Student: The target is a DUF4936 family protein from Oxalobacteraceae: MPELYVYYRAKSENAALVQARANYMQAQMARALGLPCFLKRRPAEKDGCHTWMEVYPAVPDGFEERLQSAVKEAGLLELTEGERHTEIFEDRSACA

The starting nanobody is: EVQLVESGGGLVQAGGSLRLSCVASGIIDSDGALAWYRQPPGNERDWVATISGERTRYADSVKGRFTVSRDNAKNTLYLQMNSLEPEDTATYYCWDQDNQIWGQGTLVTVSS

Structure prediction before any mutation:
């Protein structure tokens, strides 16, 4: 199963809103898809912004499209400075 | 506020079985996602299994050996661990996605 990492910057003044909206979005995604979701943030701000990271450790096919819709519905894009950056990793060494 | 308490950990010989429990101190939604994670000594916390409604998902390393289940009347999440291996040695944590909280952990040690 692929792992998906999404990171972005947001103004530090909006930290509570980012956390609340991302948490809600992730709770809805986890319910719908049966997969865990995580939110991380670098502890220190830089240039008035925090760096946030969403982690999706076991994503099914079509997940990115679902995520795009969920992000829009949660109003998370309006809190993001710049783009959301996505990194996808495949597990090449998994043992069953 | 919700709190999670794991139990059932202990020392077991390779090939043995254990059942872990995670009891929530508040109301949890029966459709909400609950998960098990584990942290091997000196390593990062790894995903093990998730249950959301009727759906279950497992890490490849535990498929066929571990079973996640829940008893919504008791607000309890279970992990049945069979055919245990020394590599399963870890502190096991439950995770409640809706409330974004971890349990305190329960230690499982599998001896050869």
């Amino acid at each position: 199963m692929p792992e998906l990492y999404v990171y972005y910057r947001a103004k530090s003044e909006n930290a509570a809103l980012v956390q609340a909206r991302a948490n809600y979005m992730q709770a809805q995604m986890a319910r719908a898809l049966g997969l865990p979701c995580f939110l991380k943030r670098r502890p220190a701000e830089k240039d008035g912004c925090h760096t946030w990271m969403e982690v999706y450790p076991a994503v099914p096919d079509g997940f990115e499209e679902r995520l795009q819709s969920a992000v829009k519905e949660a109003g998370l894009l309006e809190l993001t400075e710049g783009e959301r950056h996505t990194e996808i990793f495949e597990d090449r060494s998994a043992c069953a | 506020e919700v709190q999670l308490v794991e139990s059932g950990g202990g020392l077991v010989q390779a090939g043995g079985s254990l059942r872990l429990s995670c009891v929530a101190s508040g109301i949890i939604d029966s459709d909400g996602a609950l998960a098990w994670y584990r942290q091997p000594p000196g390593n990062e916390r790894d995903w093990v299994a998730t249950i959301s409604g009727e759906r279950t998902r497992y890490a490849d390393s535990v498929k066929g050996r571990f079973t996640v289940s829940r008893d919504n009347a008791k607000n309890t999440l279970y992990l049945q661990m069979n055919s245990l291996e020394p590599e399963d040695t870890a502190t096991y944590y439950c995770w409640d996605q809706d409330n974004q909280i971890w349990g305190q952990g329960t230690l499982v040690t599998v001896s050869s």

Tutor: Every structure, and every gain, loss or tie in binding, is computed rather than measured.

Student: Numbering sequentially along each chain, are the nanobody mutations Gly32His and Thr50Tyr likely to reinforce the interaction?

Tutor: No, they likely undermine it. They add bulk to CDR1 and CDR2, but neither the variant nor the starting design, our reference, has a reliable pose to explain the loss.

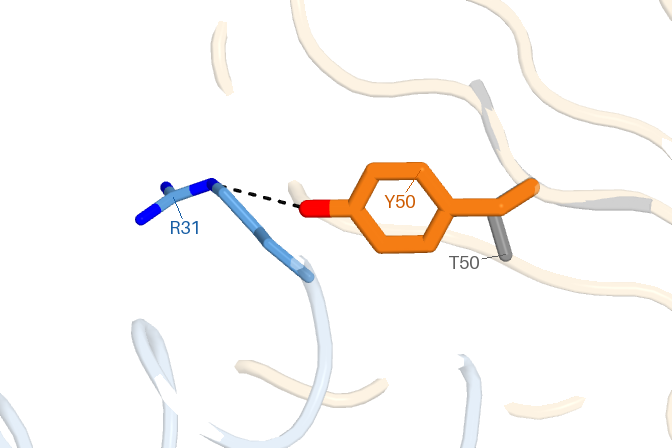
Thr50Tyr near target Arg31, with the old binder laid onto the new pose; close-ups show old side chains in gray, new ones in orange and target residues in blue. These views use one predicted model apiece and draw its polar contacts as dashes; the text goes by what most predictions agree on, which may be fewer bonds.

Student: Should I expect Arg55Ser with Gln97Gly to leave binding intact, or change it?

Tutor: Expect a change for the worse. Long polar side chains are cut back in CDR2 and CDR3, though the placement is too uncertain to identify lost contacts.

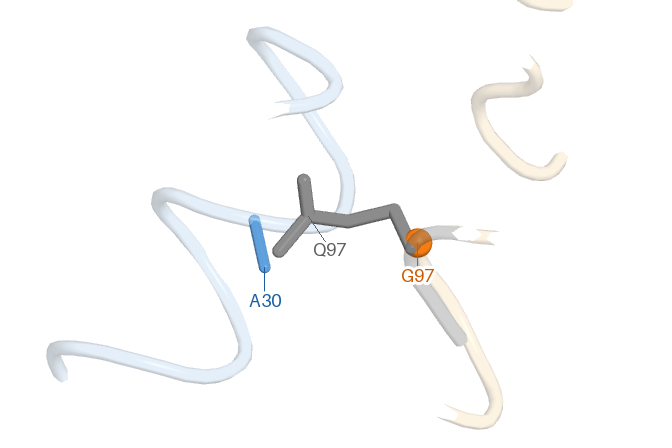
Gln97Gly near target Ala30, with the old binder laid onto the new pose.

Student: How should Asp31Asn with Gln97Leu rank against the reference?

Tutor: Below it, by prediction. CDR1 loses a negative charge and CDR3 an amide, again without a trustworthy pose.

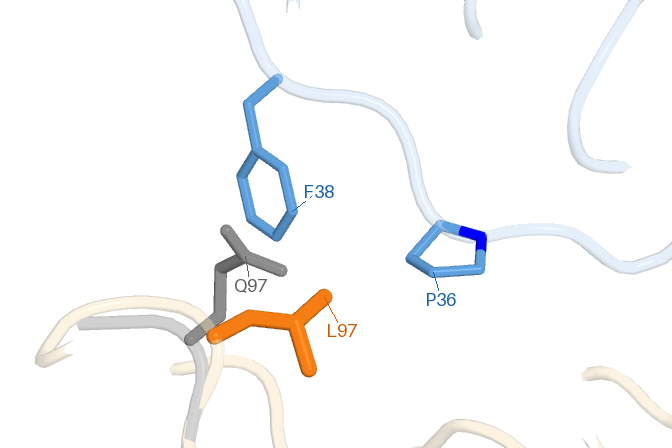
Gln97Leu near target Pro36 and Phe38, with the old binder laid onto the new pose.

Student: Is Gly32Asp with Asp98Tyr an upgrade or a downgrade?

Tutor: A predicted downgrade. CDR1 gains an acid while CDR3 trades one for a ring, and the docking stays unresolved.

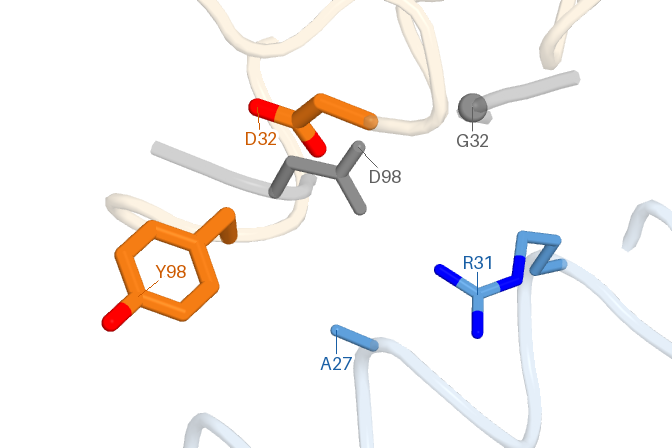
Asp98Tyr and Gly32Asp with target Ala27 and Arg31.

Student: Can Ser52Tyr with Arg57Phe out-bind the reference?

Tutor: No, it is predicted to fall short. Two new aromatics in CDR2 yield no convincing pose either.

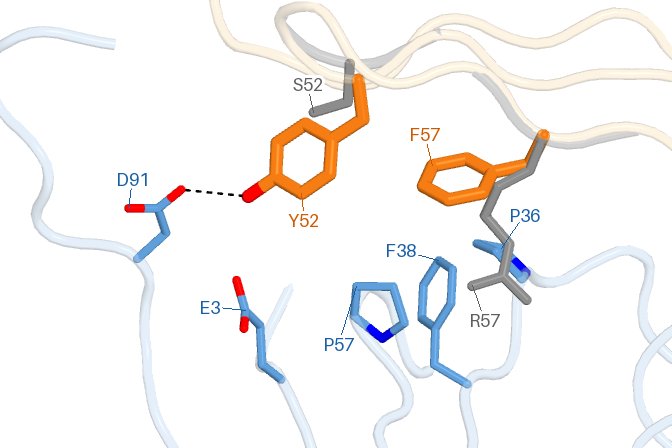
Arg57Phe and Ser52Tyr near target Glu3, Pro36, Phe38, Pro57 and Asp91, with the old binder laid onto the new pose.

Student: I only have budget for variants that improve binding. Does Gln97Ala qualify?

Tutor: It doesn't; predicted binding goes down. This single mutation suggests the glutamine contributes something a methyl group cannot, but no dependable contacts show what.

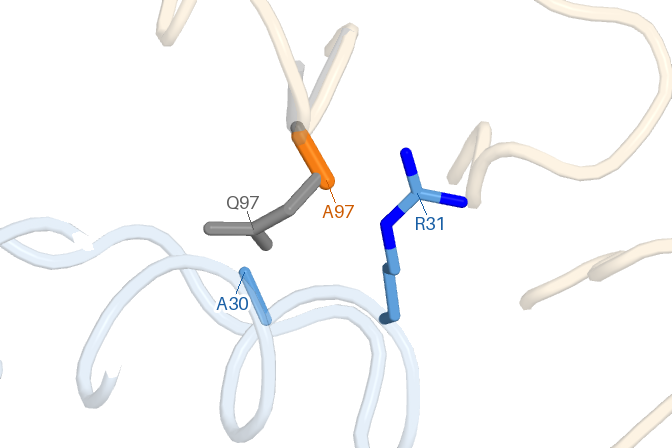
Gln97Ala near target Ala30 and Arg31, with the old binder laid onto the new pose.

Student: Are Ser52Ala and Thr56Ile likely to reinforce the interaction?

Tutor: Yes, likely so, and this becomes the reference. A credible pose emerges, with binder Ala52 resting against Arg31 on a target helix, while Ile56 makes no lasting contact. Both CDR2 mutations replace a hydroxyl-bearing side chain with a nonpolar one, which might favor packing or reshape the loop. Neither can be credited alone.

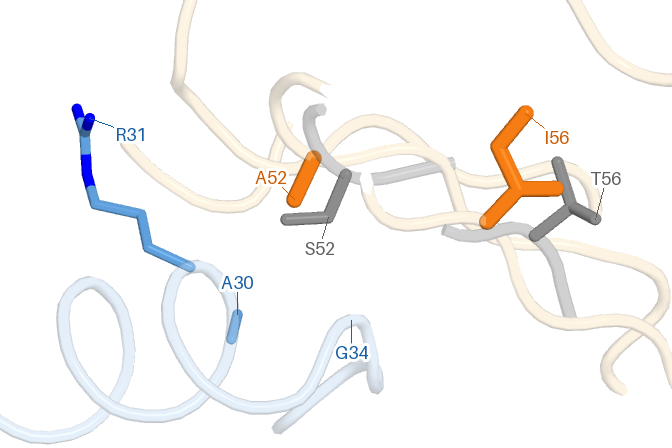
Ser52Ala and Thr56Ile with target Ala30, Arg31 and Gly34.

Student: Would Arg57Val with Asp98Glu leave binding intact, or change it?

Tutor: Change it for the worse, the prediction says. In the reference, binder Arg57 hydrogen-bonds to the backbone of target Leu33 and lies against Leu35, while binder Asp98 forms a salt bridge with target Arg31. Valine's side chain cannot donate that bond, and glutamate keeps the charge but extends its reach. Either could be why the pose becomes uncertain.

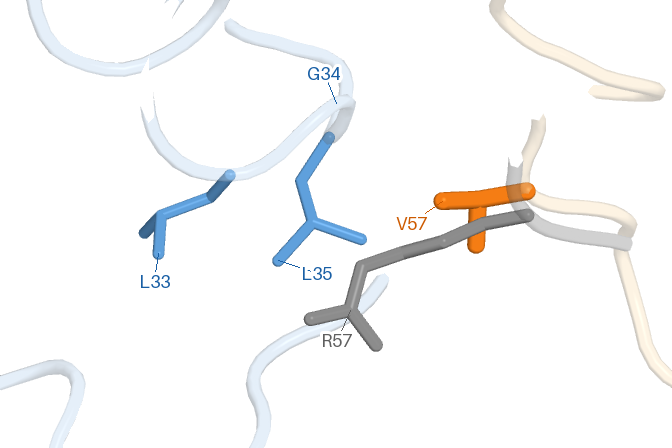
Arg57Val with target Leu33, Gly34 and Leu35.

Student: Where should Ala33Gly with Arg55Phe rank?

Tutor: Far below the reference in predicted binding. Binder Ala33 touches target Ala30, and binder Arg55 lies along target Ala32, Leu33 and Gly34, hydrogen-bonding to the Ala32 backbone. Helix ends like this one expose carbonyls that suit arginine. The variant gives up both that donor and the alanine's methyl, and no clear pose remains.

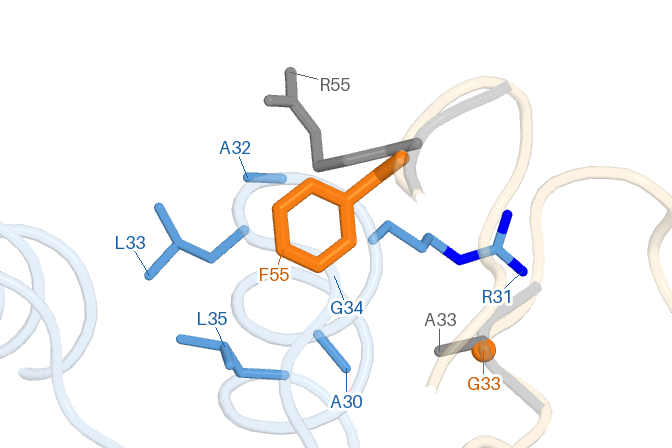
Arg55Phe and Ala33Gly near target Ala30, Arg31, Ala32, Leu33, Gly34 and Leu35, with the variant laid onto the earlier design's pose.

Student: Is Asp29Ala an upgrade or a downgrade?

Tutor: A predicted upgrade, and it is carried forward. Asp29 in CDR1 packs against target Arg31 and forms a salt bridge, whereas alanine only grazes it. However, binder Asp31 now takes over both roles. Perhaps the two neighboring acids compete for one arginine, and Asp31 is the better-placed partner.

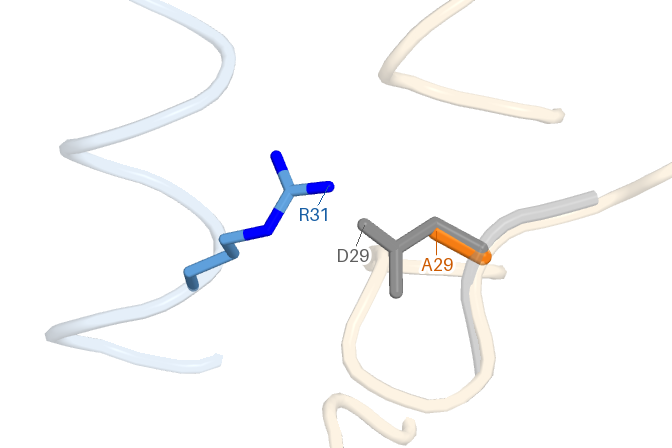
Asp29Ala with target Arg31.

Student: Can Arg57Ser with Asp98Gln out-bind this reference?

Tutor: No, it is predicted to fall far short. Serine is probably too short to replace Arg57's bond to the target Leu33 backbone or its packing from there to Leu35. Neutral glutamine cannot keep Asp98's salt bridge to target Arg31. The pose loses definition, with the blame undivided between them.

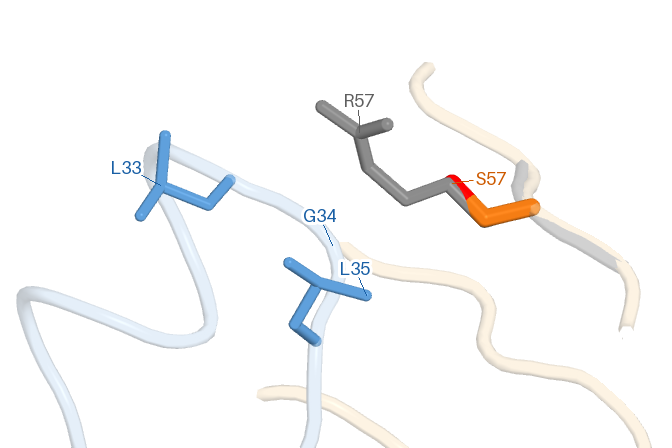
Arg57Ser near target Leu33, Gly34 and Leu35, with the variant laid onto the earlier design's pose.

Student: Does Arg55His with Gln97Met qualify for my budget?

Tutor: It doesn't; predicted binding drops sharply. Binder Gln97 sits against target Ala30 and Cys37 and hydrogen-bonds to the Cys37 backbone. Methionine has similar length but no amide, and histidine may not reach the target Ala32 backbone as Arg55 does. Two backbone bonds are at stake, and no reliable pose survives.

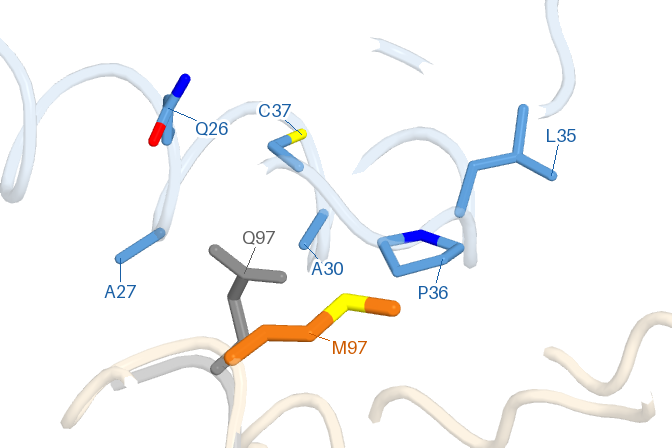
Gln97Met near target Gln26, Ala27, Ala30, Leu35, Pro36 and Cys37, with the variant laid onto the earlier design's pose.

Student: Are Ala33Leu and Gln100Arg likely to reinforce the interaction?

Tutor: Yes, likely reinforced, giving a new reference. Where binder Ala33 touches only target Ala30, leucine also reaches Gly34, Leu35 and Pro36, plausibly filling space against that nonpolar loop. In CDR3, Arg100 keeps the glutamine's hydrogen bonds to target Asn23 and Gln26 and adds packing on Asn23. The pair gains even though binder Thr50 stops packing against target Gly34, and binder Ala52 against target Arg31.

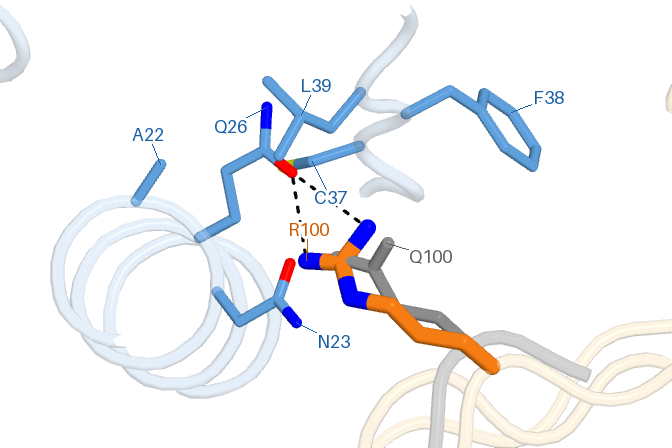
Gln100Arg with target Ala22, Asn23, Gln26, Cys37, Phe38 and Leu39.

Student: Should I expect Trp95Val to leave binding intact, or change it?

Tutor: Expect a large change for the worse. Trp95 in CDR3 lies against Phe38 on a target strand. Valine holds no consistent contact, and the nanobody docks differently. The broad aromatic ring appears to anchor the orientation in a way a small hydrophobic group cannot.

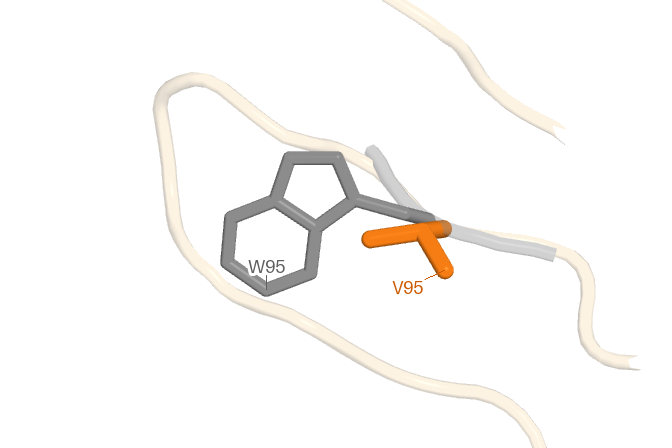
Trp95Val, with the old binder laid onto the new pose and no target residue close enough to draw.

Student: How should Leu33Ile with Arg55Glu rank?

Tutor: Far below the reference, as modelled. Isoleucine branches nearer the backbone and may fit poorly where binder Leu33 meets target Ala30 and the Gly34 to Pro36 loop. Glutamate brings negative charge toward the helix-end carbonyls and cannot donate Arg55's bond to target Ala32. Either might account for the loss of a dependable pose.

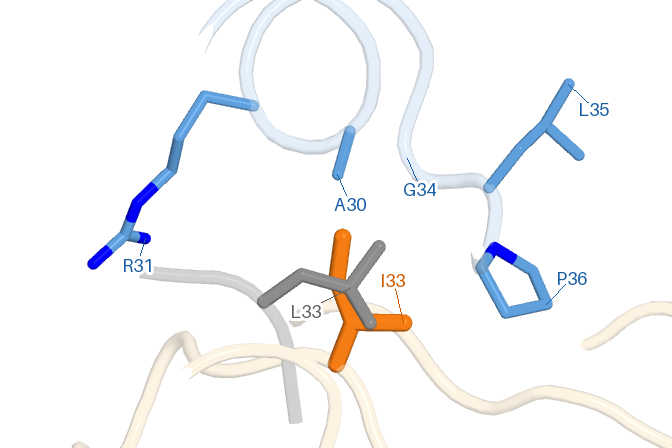
Leu33Ile with target Ala30, Arg31, Gly34, Leu35 and Pro36.

Student: Is Arg100Trp an upgrade or a downgrade?

Tutor: A predicted downgrade. Tryptophan touches more of the target, covering Asn23, Cys37, Phe38 and Leu39, but forfeits the hydrogen bonds to Asn23 and Gln26. Those bonds, which glutamine also makes, seem to be worth more than the extra packing.

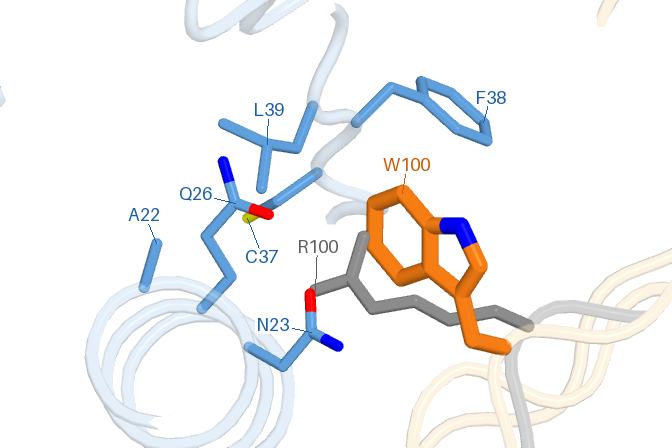
Arg100Trp with target Ala22, Asn23, Gln26, Cys37, Phe38 and Leu39.

Student: Which design comes out best overall?

Tutor: The one carrying Asp29Ala, Ala33Leu, Ser52Ala, Thr56Ile and Gln100Arg: EVQLVESGGGLVQAGGSLRLSCVASGIIASDGLLAWYRQPPGNERDWVATIAGERIRYADSVKGRFTVSRDNAKNTLYLQMNSLEPEDTATYYCWDQDNRIWGQGTLVTVSS

Its predicted binding is far better than the start's, with moderate confidence in the interface.

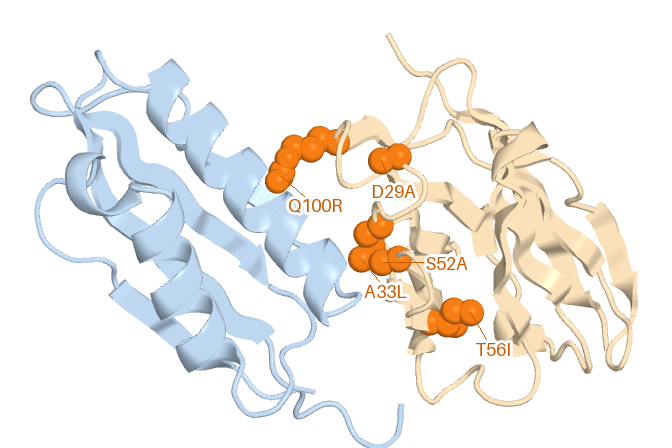
The whole final complex, with the target pale blue, the binder pale orange and side chains that differ from the start as orange spheres.

Student: What does this target want from a binder?

Tutor: The predictions favor hydrogen bonds to its exposed backbone: binder Arg55 to target Ala32, Arg57 to Leu33, Thr50 to Gly34 and Gln97 to Cys37. They favor acids at binder positions 31 and 98 for target Arg31, and a long polar side chain at binder position 100 for target Asn23 and Gln26. For packing, binder Leu33 covers target Ala30 and the following loop, while binder Trp95 and the framework's Tyr37 and Trp102 gather around target Phe38.

They argue against shrinking binder Trp95 or Gln97, restoring the acid at 29, or trading the hydrogen bonds at 100 for bulk. Replacing binder Arg55, Arg57 or Asp98 also looks risky, though that evidence comes only from paired mutations.